# Nanobody design review: a ubiquitin-like target from Pichiaceae

The target is a ubiquitin-like domain-containing protein from Pichiaceae, possibly one domain of it.

Target sequence: MVEITIRSLTGRSIPVEIDLQQRVSDLKEVVEVKEGIPPAQQRFLFTGRQLDDDKTLAECGVANGSDLHLVLSLRGGML

Starting nanobody, numbered sequentially along the chain: QVQLQESGGGLVQPGGSLRLSCAASGTDSSILFMGWYRQAPGKERELVASISTYDRINYAESVEGRFTISRDNVKNTLYLQMNSLKPEDTAMYYCRDLITESWGQGTQVTVSS

Here is the predicted structure of the unmutated complex.
Amino acid sequence: MVEITIRSLTGRSIPVEIDLQQRVSDLKEVVEVKEGIPPAQQRFLFTGRQLDDDKTLAECGVANGSDLHLVLSLRGGML
Amino acid sequence: QVQLQESGGGLVQPGGSLRLSCAASGTDSSILFMGWYRQAPGKERELVASISTYDRINYAESVEGRFTISRDNVKNTLYLQMNSLKPEDTAMYYCRDLITESWGQGTQVTVSS
């Protein structure tokens, strides 16, 4: 269990407690419930990389105290 | 605030089965993203299983194939069916609401001959 910070486009900081064995897609669901943003519109940037949905947070190199930047999809992210 | 209460723990022989329940109540009692955790003596609390808002399920490698997480949205209850129990499954088991970050009180599971 670690705490991470989601930095939104509006400059807001959203603290989230999560297990690093959970996936980026799980994080997007937590953010959806907290912020009302559909997962398909969420893009997370960490260490200069966009994170893939199927990767665990650990596989992405996320650790306790990590900052992730949330960027909204310009294309709507609909499928 | 959600309030979580676990039940169903107990003493069981190796190879046995138990079913844990976690009843959710309170002003925000929706069970949208839930998890089961366990803590053995002298160890850190670890994730056992989770079920997401859209029913995506994750299991710890040590329990996959033996444990089944499920939920009943009518009863606001989370379950953990634990089969083929081993002594290393002995721990205090907690449910958690991953949205509100709330914890239950825990229920003890002891697997010994």

All structures and binding outcomes here are computed predictions, not measurements.

## 1. F33->Y + T53->E + R56->Y

The F33->Y + T53->E + R56->Y variant probably binds less strongly than the starting design, which remains the reference.

In the reference, binder F33 in CDR1 rests against the target's helical residues D26, E29 and V30. In CDR2, the T53 backbone hydrogen-bonds to target E29, while R56 bonds to target S25 and forms salt bridges with D26 and E29. The variant has no reliable modeled pose. Adding an acid and removing a base beside this acidic surface could hurt, but no swap can be singled out.

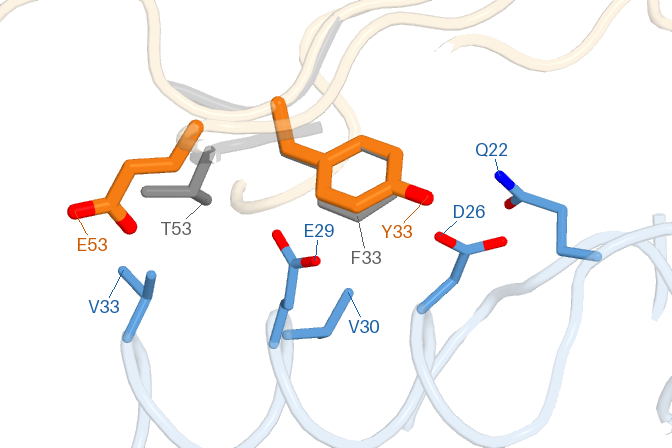
F33->Y and T53->E are laid onto the earlier pose near target D26, E29 and V30, with old side chains gray, new ones orange and target residues blue. Here and below, any dashes link polar atoms that lie close in one sampled model; some don't hold up in repeat predictions, and the text doesn't count them.

## 2. T53->S + Y54->F + R56->Y

Computed for T53->S + Y54->F + R56->Y: weaker binding to the target. The reference stays.

The model cannot place this variant with confidence. Serine keeps the backbone through which binder T53 bonds to target E29, but phenylalanine lacks the hydroxyl available to Y54, which hydrogen-bonds to target E32. R56 is again lost, making it a shared suspect, though still not an isolated one.

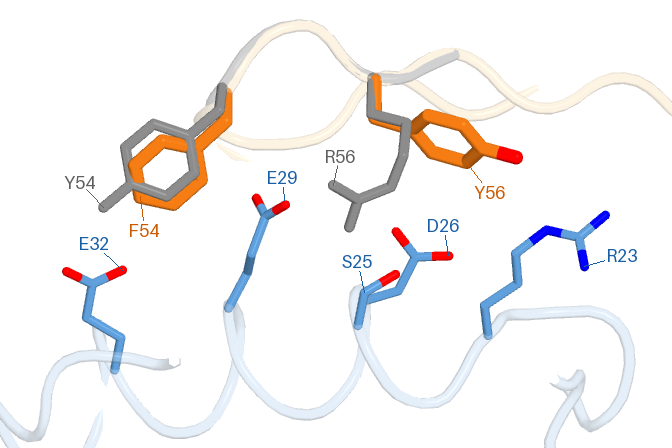
Y54->F and R56->Y are laid onto the earlier pose beside target S25, D26, E29 and E32.

## 3. R56->Q

Set against the reference, the R56->Q variant is predicted to bind less well and is dropped.

This swap alone leaves the binding pose uncertain. Glutamine can still form hydrogen bonds, but it is shorter than arginine and cannot make its salt bridges with target D26 and E29. The likely reading is that this version of CDR2 depends on arginine's reach or charge.

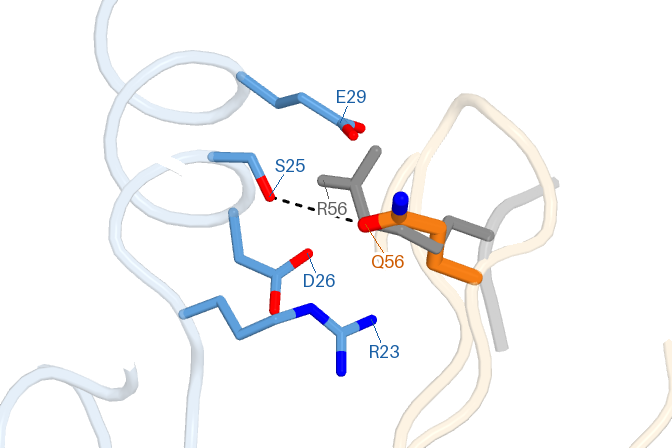
R56->Q is shown with target R23, S25, D26 and E29.

## 4. S52->H

S52->H on the binder: predicted binding is down, so the reference is unchanged.

Binder S52 in CDR2 hydrogen-bonds to target E29, and with histidine no dependable pose emerges. A rigid ring may be hard to fit where a small hydroxyl sits so close to the helix.

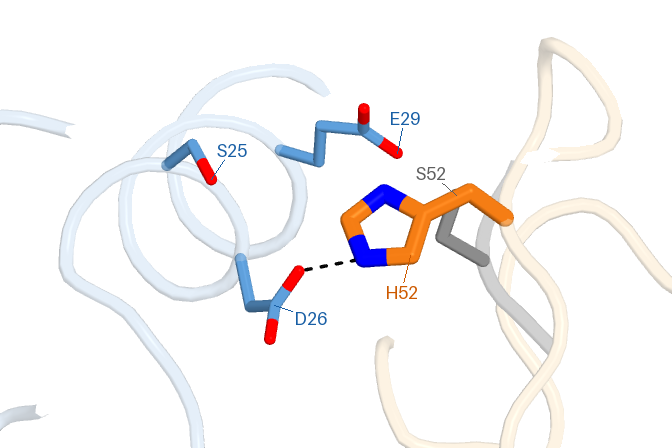
S52->H is shown with target S25, D26 and E29.

## 5. N58->Q

The N58->Q variant probably binds about as strongly as the reference, and N58 is retained.

The longer amide at this CDR2 position trades a hydrogen bond with target D26 for one with the backbone of loop residue Q21. In CDR3, binder R96 gains a bond to the backbone of target E17, and the I99 backbone gains one to target K34. Position 58 appears to accept either amide, and the extra bonds bring no clear benefit.

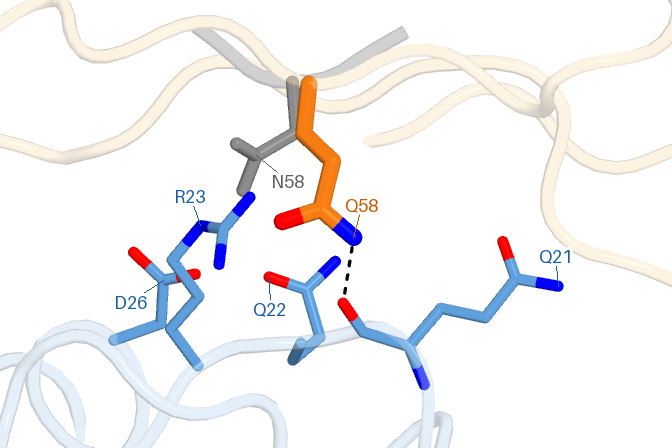
N58->Q is shown with target Q21, Q22, R23 and D26.

## 6. L98->V

Computed for L98->V: much tighter binding to the target. This variant becomes the reference.

Binder L98 in CDR3 only grazes target Q22 and V30, and valine keeps just the light contact with V30. Binder R96 gains a hydrogen bond to the backbone of target E17, but that bond also appears with N58->Q without helping. The contacts do not explain so large a gain. Valine branches close to the backbone and may favor a CDR3 shape that suits the target.

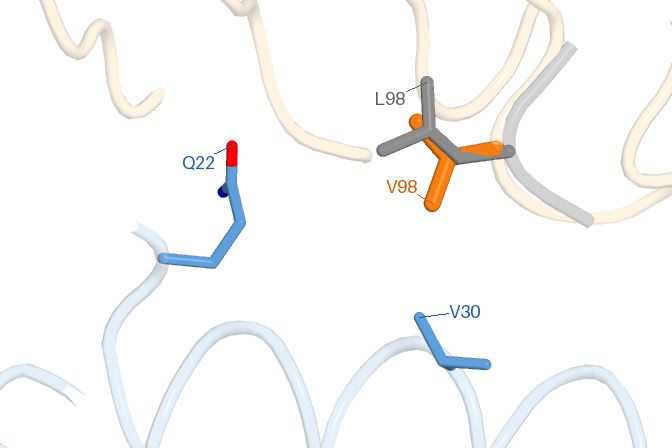
L98->V is shown with target Q22 and V30.

## 7. T53->R + R56->L + N58->F

Against the new reference, the predicted binding of T53->R + R56->L + N58->F is far inferior, and the swaps are discarded.

In the reference, binder T53 bonds to target E29, R56 pairs with D26 and E29, and N58 now bonds to the Q21 backbone. The variant cannot be positioned reliably. Leucine and phenylalanine side chains offer no hydrogen bonds to this polar surface, and an arginine at 53 does not rescue the combination. The individual effects remain unknown.

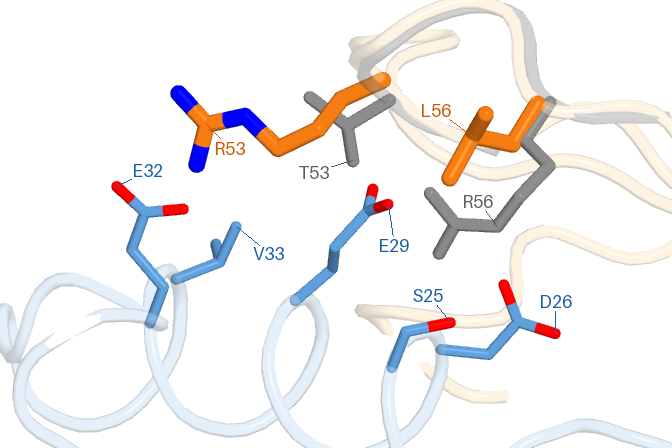
T53->R and R56->L are shown with target S25, D26, E29, E32 and V33.

## 8. S50->R

S50->R on the binder: predicted binding falls sharply, and S50 is kept.

This CDR2 serine hydrogen-bonds to Q22 in a target loop. With arginine, the model settles on no trustworthy arrangement. The long side chain may be crowded here, or repelled by nearby target R23, so positive charge does not suit every part of CDR2.

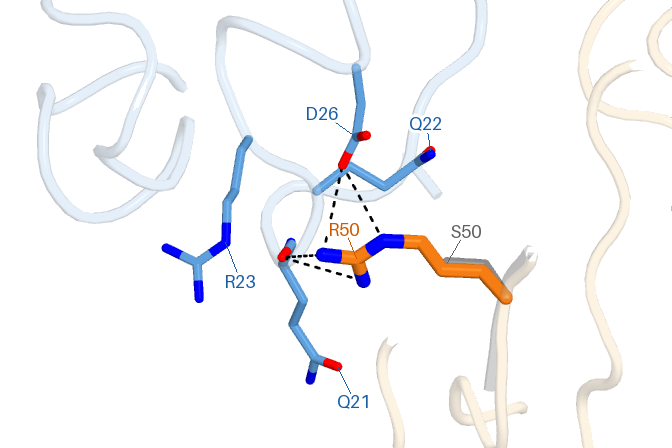
S50->R is shown with target Q21, Q22, R23 and D26.

## 9. E101->N

The E101->N variant probably binds far less strongly and is not carried forward.

Binder E101 in CDR3 lies against E17 on a target strand and hydrogen-bonds to its backbone, despite their like charges. Asparagine removes that repulsion and bonds to the E17 side chain, but the backbone bond disappears, as does the salt bridge from binder R96 to E17. Glutamate may therefore both grip the strand and hold R96 in position. An apparent charge conflict can belong to a useful network.

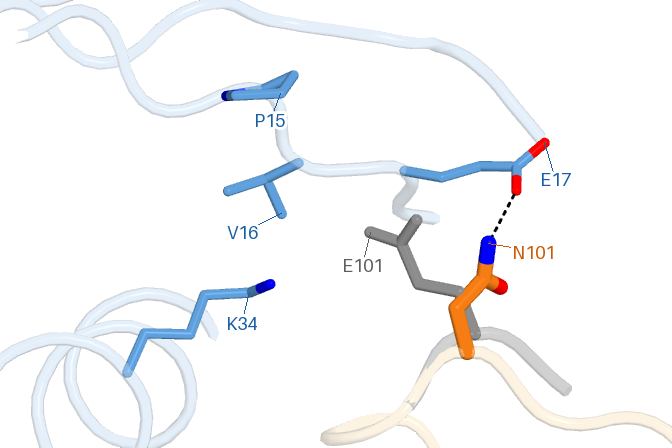
E101->N is shown with target P15, V16, E17 and K34.

## 10. Y54->R

Computed for Y54->R: tighter binding to the target. The swap joins L98->V in the reference.

Binder Y54 leans on target E29 and hydrogen-bonds to E32. Arginine turns the E32 contact into a salt bridge, stays against E29, bonds to it through the backbone and reaches target P39. Binder F33 also gains contact with target Q22, and framework residue Y37 with target D19. A long, positive side chain plausibly suits this acidic stretch of helix, supplying both a charge partner and a stem to lie along the surface.

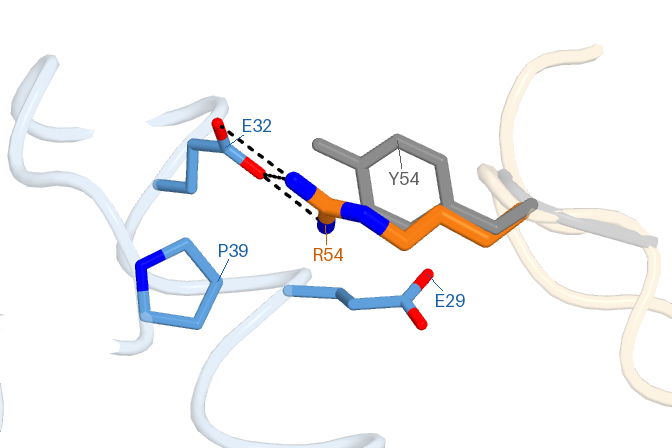
Y54->R is shown with target E29, E32 and P39.

## 11. I99->V

Compared with the reference, the I99->V variant is indistinguishable in predicted binding, so I99 stays.

Binder I99 in CDR3 covers a hydrophobic patch formed by target V30 and V33. The shorter valine loses V30 but keeps V33 and the backbone bond to target K34. The newly gained contacts of binder F33 and Y37 also lapse, suggesting that they matter little. Either branched side chain seems adequate here.

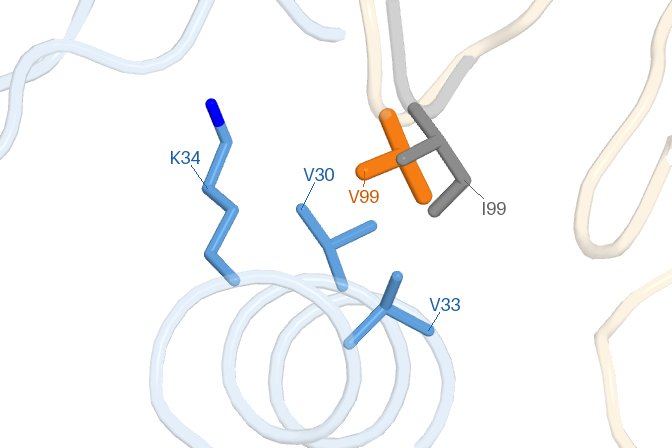
I99->V is shown with target V30, V33 and K34.

## 12. S52->K

S52->K on the binder: predicted binding is far below that of the reference, which stands.

Lysine might seem a natural partner for target E29, to which serine hydrogen-bonds, yet the variant has no well-defined pose. Together with the histidine result, this suggests that position 52 has too little room for a long or ring-shaped side chain, whatever its charge.

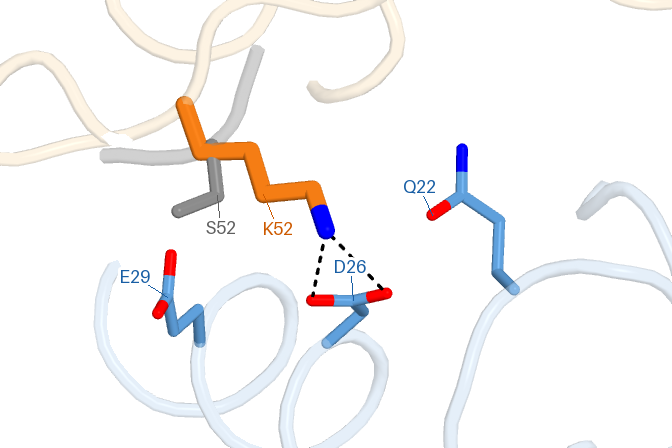
S52->K is shown with target Q22, D26 and E29.

## 13. D28->S

The D28->S variant probably binds about as strongly as the reference and is not adopted.

Neither side chain at this CDR1 position makes lasting contact with the target. Removing a negative charge apparently does little this far from the acidic surface.

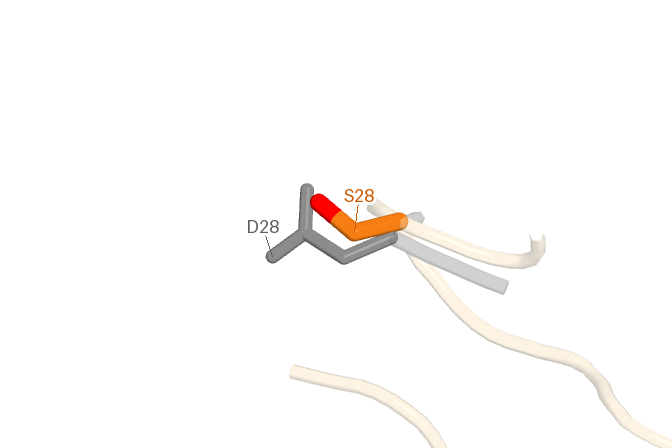
D28->S is shown with no target residue close enough to be drawn.

## 14. L32->K + S52->N + T53->I

Computed for L32->K + S52->N + T53->I: tighter binding to the target. All three swaps enter the reference.

In CDR1, K32 gives up leucine's contact with target V33 and finds no steady partner. Binder N52 extends serine's hydrogen bonding to both target D26 and E29, and sits against E29. Binder I53 loses threonine's side-chain bond to E29 but preserves the backbone bond and close contact.

The charges rearrange too. Binder R54 gains a salt bridge with target E29, while R56 loses its bridges to D26 and E29, so those are not indispensable in this setting. The backbone bond from binder I99 to target K34 also goes. A compact amide at 52 may fit where histidine and lysine do not, but the gain belongs to the swaps as a group.

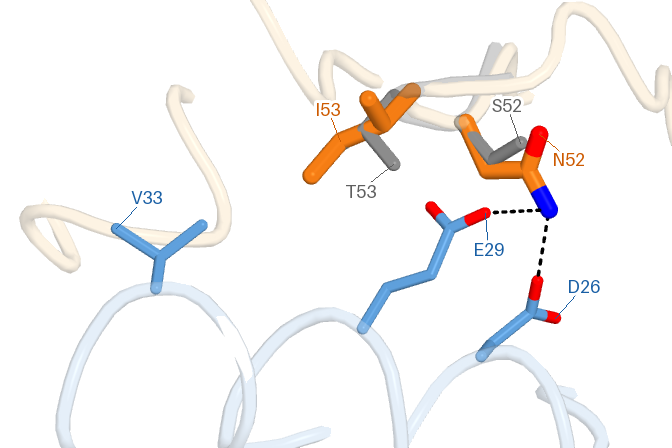
T53->I and S52->N are shown with target D26, E29 and V33.

## 15. V98->I

Set against the reference, the V98->I variant shows about the same predicted binding, and V98 remains.

Isoleucine brushes target Q22 as well as V30, much as the original leucine does. Binder Y37 gains a hydrogen bond to target D19, while R54 loses its close fit against target E29 and P39, and R96 loses its bond to the E17 backbone. Isoleucine is leucine's size but shares valine's branching, which hints that shape matters more than volume at 98.

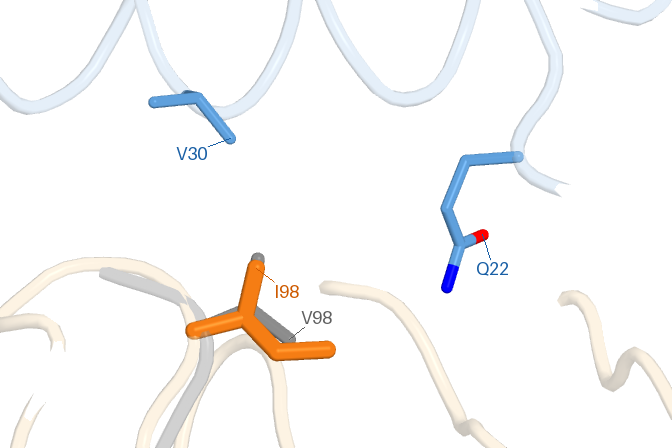
V98->I is shown with target Q22 and V30.

## 16. F33->W

F33->W on the binder: predicted binding drops steeply, and the reference is kept.

Binder F33 now nestles among target Q22, D26 and V30. With tryptophan, the model finds no convincing placement. The larger ring system probably overfills this space between the target's loop and helix.

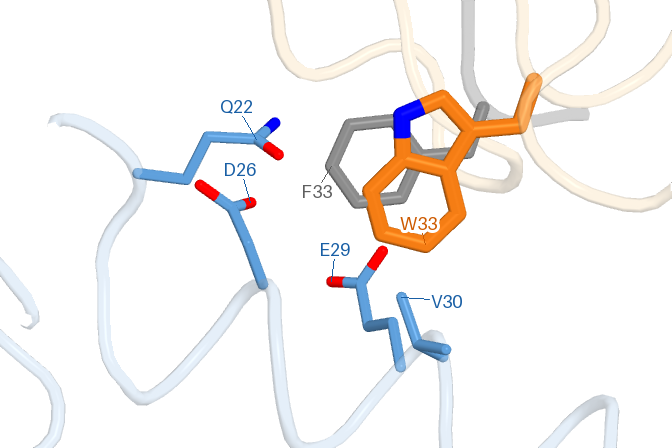
F33->W is shown with target Q22, D26, E29 and V30.

## The best design and what the target wants

The best design comes from variant 14 and carries L32->K + S52->N + T53->I + Y54->R + L98->V. It is predicted to bind far better than the start, with a confidently modeled interface.

Final sequence: QVQLQESGGGLVQPGGSLRLSCAASGTDSSIKFMGWYRQAPGKERELVASINIRDRINYAESVEGRFTISRDNVKNTLYLQMNSLKPEDTAMYYCRDVITESWGQGTQVTVSS

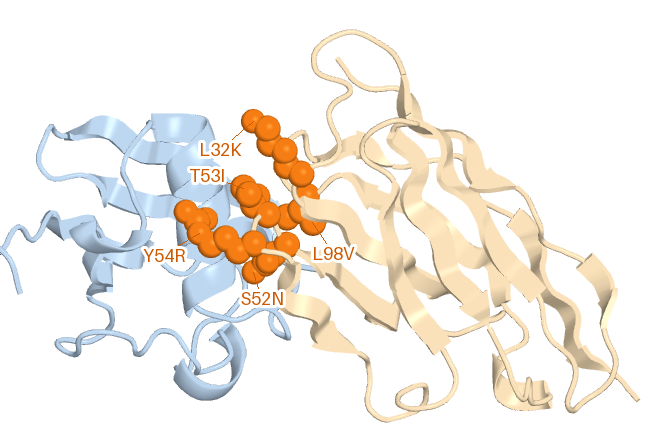
The whole final complex is shown with the target pale blue, the binder pale orange and the side chains that differ from the start as orange spheres.

The predictions favor a CDR2 that complements the target's acidic D26, E29 and E32. On the binder, that means arginine at 54, a compact hydrogen-bonding side chain at 52, an amide at 58 and backbone bonds from 53 and 54 to target E29. Serine at 50 serves target Q22. Binder R56 ends up against the like-charged target R23, but every variant replacing it fares worse, all before that shift, so keeping it is the cautious choice.

For hydrophobic contact, the predictions favor phenylalanine at binder 33 against target V30, and isoleucine or valine at 99 against target V33. Either of those two also serves at 98, where leucine does worse. Binder R96 and E101 are best kept together at target E17. Framework residues Y37, L47 and W103 cover target M1 and D19, though none is tested.

The predictions argue against arginine at binder 50, histidine or lysine at 52, tryptophan at 33 and asparagine at 101. Added positive charge appears to help where it has room to reach a target acid.